Designing an antibody against a probable Fe(2+)-trafficking protein

An arginine on a loop between two helices marks the site explored here on a probable Fe(2+)-trafficking protein from Stenotrophomonas maltophilia. Nearby, a second loop carries aromatic residues and prolines. The binder is an antibody Fv, made of heavy-chain (HC) and light-chain (LC) variable domains.

Target sequence: MSRTVFCQYEQRDAEGLDFVPYPGELGQRIFNNIGKQAWAAWLAHQTMLINENRLSPRTPEHRAFLEGELVKFLFEKDAEKPAGFTPEA

Starting design: VH: QVQLVQSGAEVKKPGSSVKVSCKASGYTFTDFDLEWVRQAPGQGLEWMGIINPKDGDKDYNQRFKGRVTITADESTSTAYMELSSLRSEDTAVYYCARDDLRSYIHLDLWGQGTLVTVSS VL: DIVMTQTPLSLSVTPGQPASISCRSSQSPKYFGGLTKFHWYLQKPGQSPQLLIYEVSKRFSGVPDRFSGSGSGTDFTLKISRVEAEDVGVYYCMQESPFQDTFGQGTKLEIK

Numbering runs sequentially along each chain and follows no antibody scheme. Binder residues carry an HC or LC label, and unlabelled residues belong to the target. Every structure, and every gain, loss or tie in binding, is a computational estimate rather than a measurement.

Trial 1. LC F99Y adds a hydroxyl to a ring in CDR-L3. The starting design cannot be placed reliably on the target, so the old contacts are unknown. The mutation leaves the predicted hold slightly tighter and is kept. LC Tyr99 rests against Pro23 and Arg63, where a ring with a polar tip may suit the mixed surface.

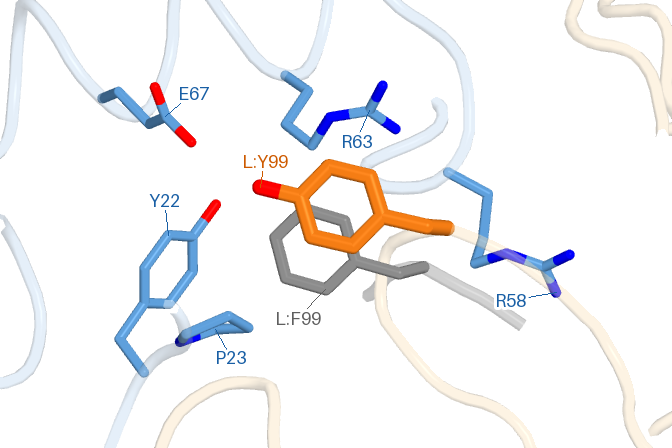
LC F99Y with Tyr22, Pro23, Arg58, Arg63 and Glu67, showing the old side chain in gray, the new one in orange and target residues in blue. Throughout, dashed lines are the polar contacts of just the one model drawn; a bond that most other predictions lack is treated as absent in the text.

Trial 2. LC Y31R replaces a CDR-L1 ring that lies against Pro23. Benchmarked against the best design so far, the variant ranks about equally for predicted binding and is set aside. The binder adopts a different pose, with LC Arg31 against Glu52, so the tie says little about arginine in the original spot.

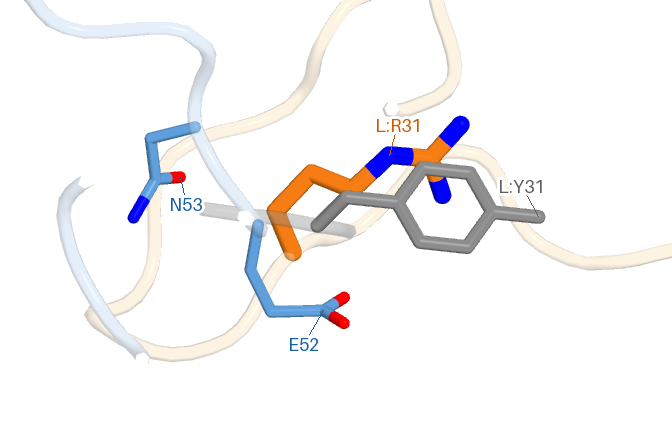
LC Y31R with Glu52 and Asn53, the old binder overlaid on the new pose.

Trial 3. LC Q100R changes a CDR-L3 glutamine that only grazes Arg58. For predicted binding, the mutation is inconsequential, and it is dropped. The arginine also hardly reaches Arg58, which suggests a peripheral position. New hydrogen bonds elsewhere bring no clear benefit.

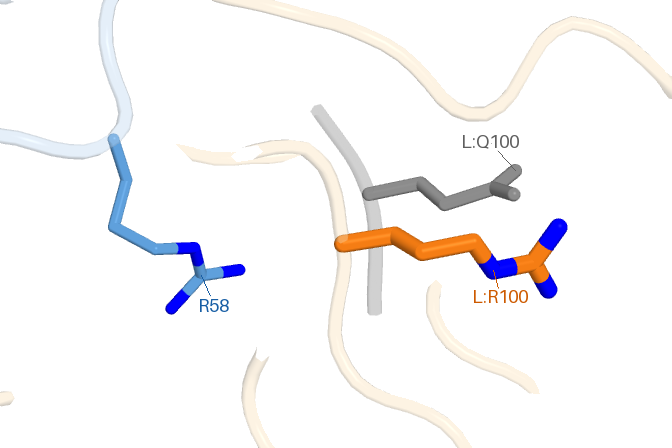
LC Q100R beside Arg58.

Trial 4. LC P98D alters a CDR-L3 proline that touches Pro23 and hydrogen-bonds to Arg63 through its backbone. Per the model, it probably lowers affinity, and the proline stays. No reliable pose emerges. Aspartate may cost the loop both rigidity and a nonpolar contact.

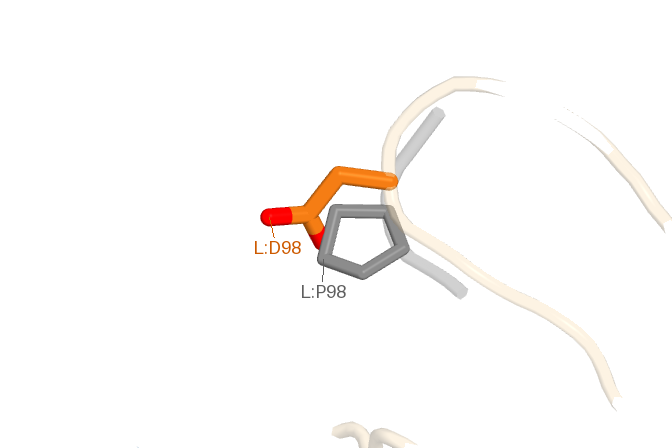
LC P98D, the old binder overlaid on the new pose, with no target residue near enough to draw.

Trial 5. HC R102Q removes a CDR-H3 positive charge that sits close to another, on Arg54. After the mutation, predicted affinity is about the same, so the arginine remains. HC Gln102 hydrogen-bonds to Asn51, but packing on Pro23, Pro57 and Pro60 is lost elsewhere, perhaps offsetting any relief from repulsion.

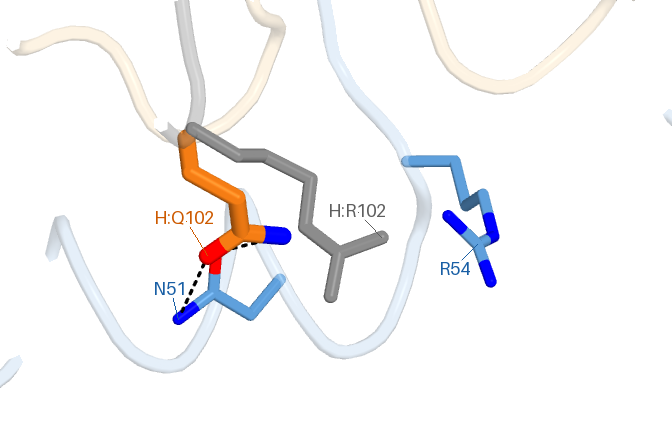
HC R102Q with Asn51 and Arg54.

Trial 6. HC K58T shortens a CDR-H2 lysine that just brushes Thr59 and Pro60. The computed verdict is worsened binding, and the mutation is discarded. The variant has no dependable pose. Such faint original contacts do not explain the loss, though a beta-branched threonine might disturb the local backbone.

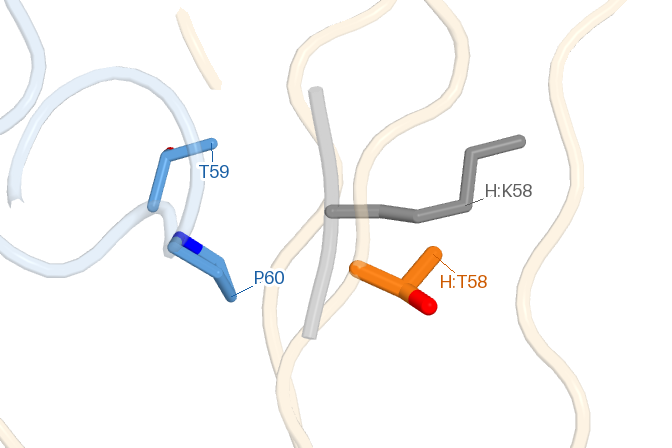
HC K58T with Thr59 and Pro60.

Trial 7. HC H106S trims a CDR-H3 histidine at the fringe of Arg58. It leaves the predicted hold about as it was and is not adopted. The pose becomes uncertain, so the serine's contacts cannot be read, but the ring seems to contribute little here.

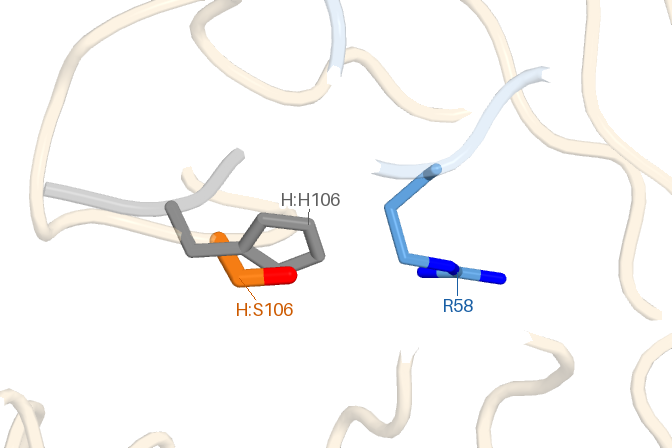
HC H106S beside Arg58.

Trial 8. LC Y99E puts an acid in place of the tyrosine lying on Pro23 and Arg63. Against the best design so far, it ranks lower for predicted binding, and the tyrosine stays. The binder can no longer be placed with confidence. Although glutamate could in principle pair with Arg63, this spot appears to prefer a broad ring.

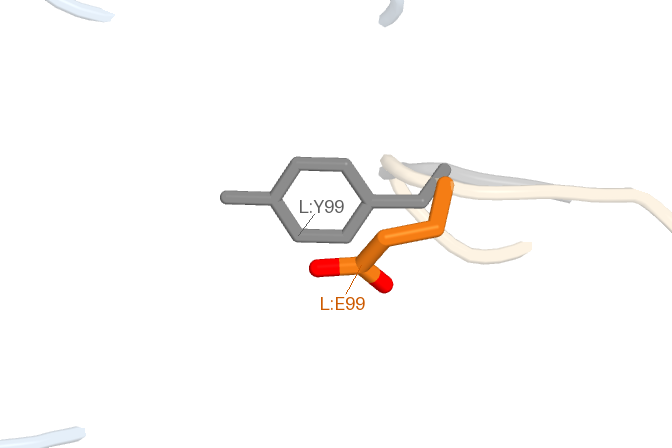
LC Y99E, the old binder overlaid on the new pose, with no target residue near enough to draw.

Trial 9. HC E35W swaps a CDR-H1 glutamate, salt-bridged to Arg58, for a large aromatic. For modelled binding, it makes little difference and is left behind. HC Trp35 lies against Arg58, and HC Asp59 loses its salt bridge to Arg63. The ring contact and new hydrogen bonds to the backbone of Asn53 and Arg54 may compensate for the lost charge pairs.

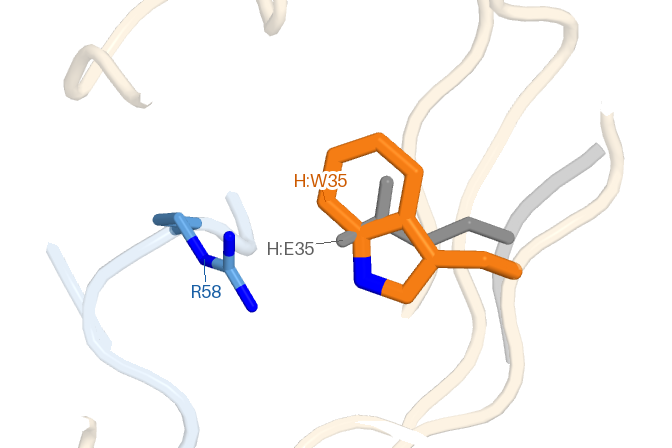
HC E35W beside Arg58.

Trial 10. HC H106R gives a positive charge to the position where histidine skims Arg58. According to the model, it probably does not alter affinity, and it is not kept. HC Arg106 brings like charges together, and the salt bridge from HC Glu35 to Arg58 disappears. Fresh packing on Ile50, Tyr22 and Arg63 may balance this.

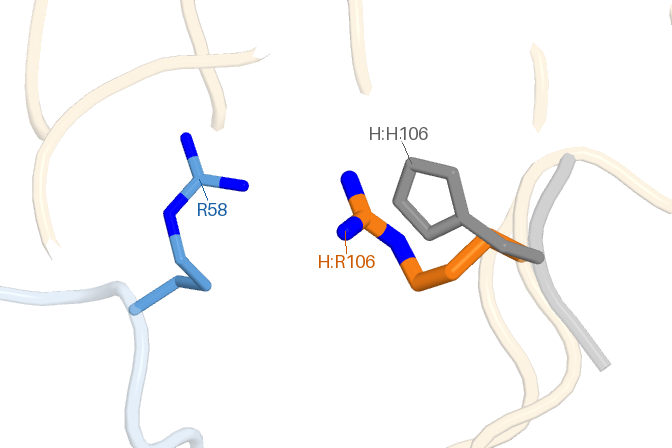
HC H106R beside Arg58.

Trial 11. HC Y104K/LC K30E changes a CDR-H3 tyrosine with no lasting target contact and a CDR-L1 lysine resting on Phe19. Afterward, predicted affinity is higher, and both mutations carry forward. HC Lys104 still has no steady partner, while LC Glu30 stays on Phe19. LC Tyr31 and LC Gly33 now form backbone-to-backbone hydrogen bonds with Tyr22 and Pro21, respectively. Better seating of CDR-L1 could explain the gain, but neither mutation can be credited alone.

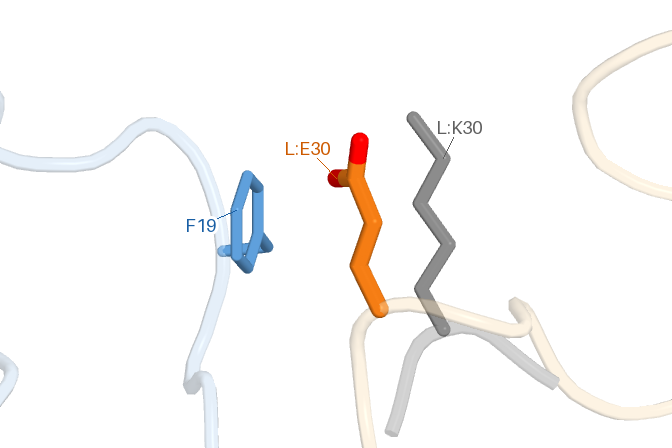
LC K30E beside Phe19.

Trial 12. LC E30P replaces that glutamate on Phe19 with proline. The verdict is weaker predicted binding, so the glutamate is retained. LC Pro30 scarcely reaches Phe19 and Pro21, and CDR-L1 loses its backbone bond to Tyr22 and its packing on Pro23. Proline's restricted backbone probably keeps the two loops from lining up.

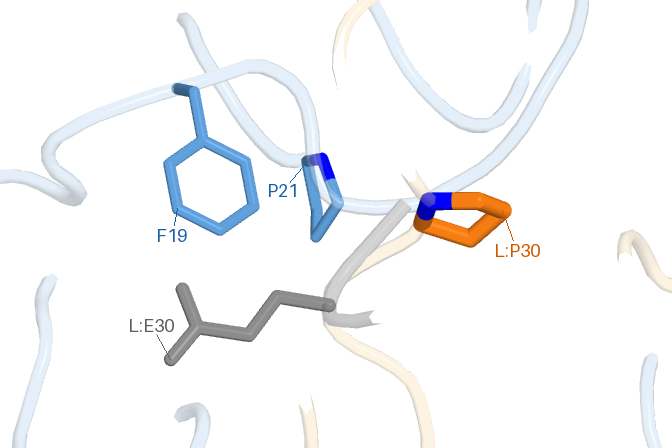
LC E30P with Phe19 and Pro21.

Trial 13. LC D101S removes a CDR-L3 aspartate that forms a salt bridge with Arg58. It leaves the modelled hold tighter and joins the design. LC Ser101 hydrogen-bonds to Arg58, while HC Asp57 gains packing on His62 and HC Leu101 on Arg54. With other binder acids around Arg58, a small neutral partner may ease the crowding of negative charge.

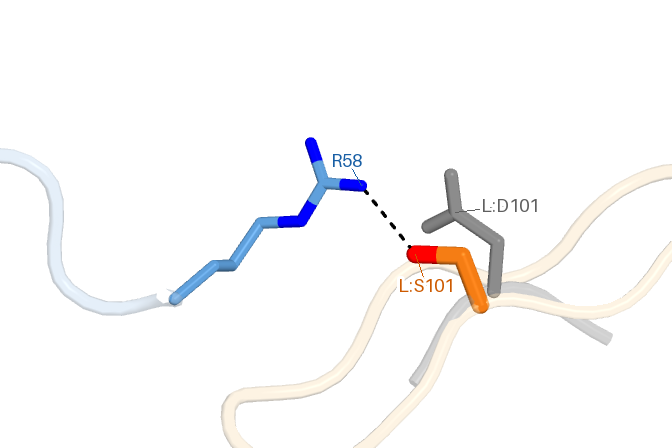
LC D101S beside Arg58.

Trial 14. HC K54E/HC L101V reverses the charge of a CDR-H2 lysine with no stable contact and shortens a CDR-H3 leucine lying on Arg54 and Ser56. The pair ranks about level with the best design so far for predicted binding and is dropped. HC Glu54 only grazes Arg54, and HC Val101 lightly brushes Ile50, Leu55, Ser56 and Pro57. Packing gained elsewhere, including on Pro23, may make up for the looser fit.

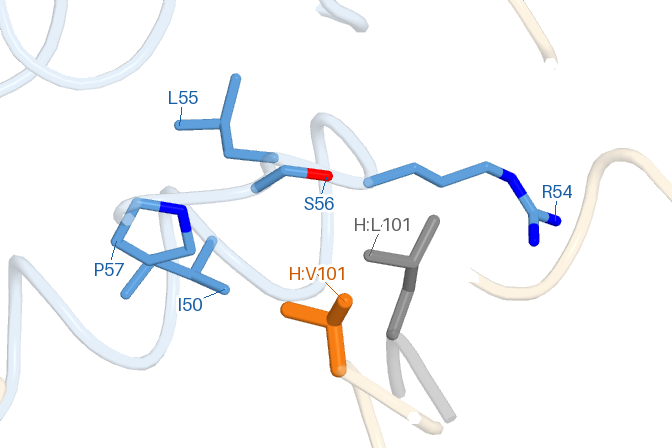
HC L101V with Ile50, Arg54, Leu55, Ser56 and Pro57.

Trial 15. HC D57H/LC P98Y alters CDR-H2 and CDR-L3 together. HC Asp57 hydrogen-bonds to Thr59 and the backbone of Glu61 and His62, despite sharing the charge of Glu61, and the LC Pro98 backbone bonds to Arg63. Per the model, the pair probably lowers affinity sharply, and it is rejected. HC His57 bonds to Glu61 but gives up the aspartate's network. LC Tyr98 keeps the Arg63 bond and adds one to Tyr22. Elsewhere, a salt bridge to Arg54 and a hydrogen bond to Ser56 vanish. Aspartate suits the exposed backbone at the start of a helix, so its removal is a plausible cause, as is the loss of the rigid proline.

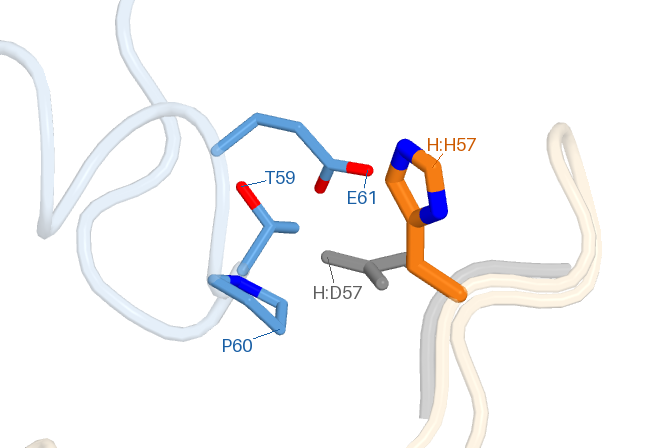
HC D57H with Thr59, Pro60 and Glu61, the old binder overlaid on the new pose.

Trial 16. HC H106S/LC E30Y replaces the histidine, which by now hydrogen-bonds to Arg58, and the glutamate on Phe19. After these mutations, computed affinity is higher, and both are kept. HC Ser106 makes only faint contact with Arg58, while LC Tyr30 sits against Phe19. Aromatic packing is a reasonable explanation, since HC H106S alone is neutral in trial 7. That trial uses an earlier design, however, so the credit remains uncertain.

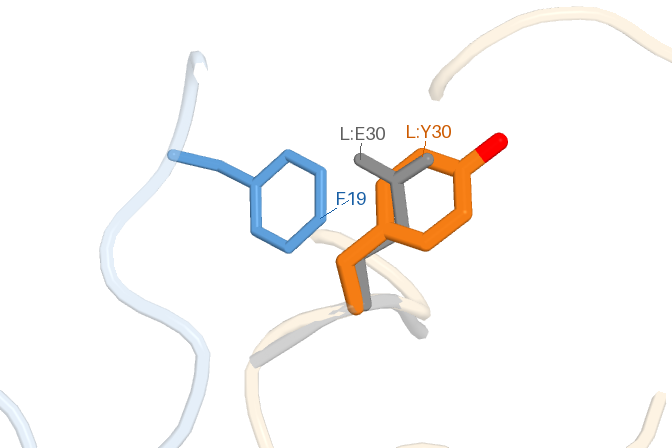
LC E30Y beside Phe19.

The overall best design combines HC Y104K/H106S with LC K30Y/F99Y/D101S. It ranks far above the start for predicted binding, and its interface is modelled with moderate confidence.

Final design: VH: QVQLVQSGAEVKKPGSSVKVSCKASGYTFTDFDLEWVRQAPGQGLEWMGIINPKDGDKDYNQRFKGRVTITADESTSTAYMELSSLRSEDTAVYYCARDDLRSKISLDLWGQGTLVTVSS VL: DIVMTQTPLSLSVTPGQPASISCRSSQSPYYFGGLTKFHWYLQKPGQSPQLLIYEVSKRFSGVPDRFSGSGSGTDFTLKISRVEAEDVGVYYCMQESPYQSTFGQGTKLEIK

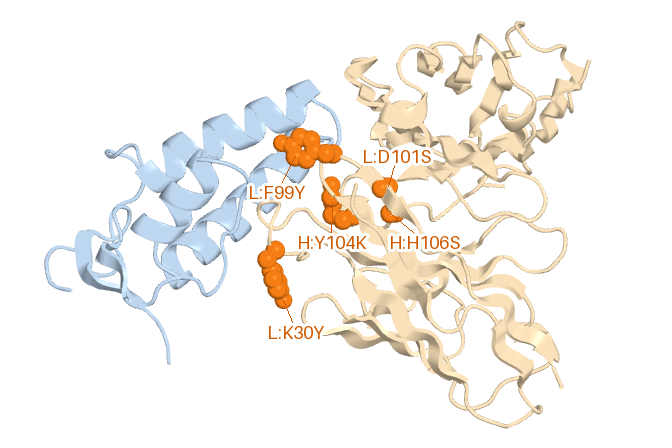
The final complex, with the target pale blue, the binder pale orange and side chains that differ from the start as orange spheres.

The predictions favor an acidic, hydrogen-bonding surface facing the target's arginines. Arg58 forms salt bridges with HC Glu35, HC Asp99 and LC Glu96, and rests on HC Ile50. Not every partner needs a charge: serine is preferred to aspartate at LC 101, and tryptophan is tolerated at HC 35. On either side, HC Asp31 pairs with Arg54 and HC Asp59 with Arg63. HC Asp33 and HC Asn52 hydrogen-bond to Ser56, and HC Asp57 engages the start of the following helix.

Toward the aromatic loop, the models favor rings and matched backbones. LC Tyr30 meets Phe19, LC Tyr31 and LC Phe32 cover Pro23, and LC Tyr99 lies along Arg63, while the CDR-L1 backbone pairs with Pro21 and Tyr22. The predictions argue against proline at LC 30, aspartate at LC 98, glutamate at LC 99 and threonine at HC 58, and most strongly against HC D57H/LC P98Y together.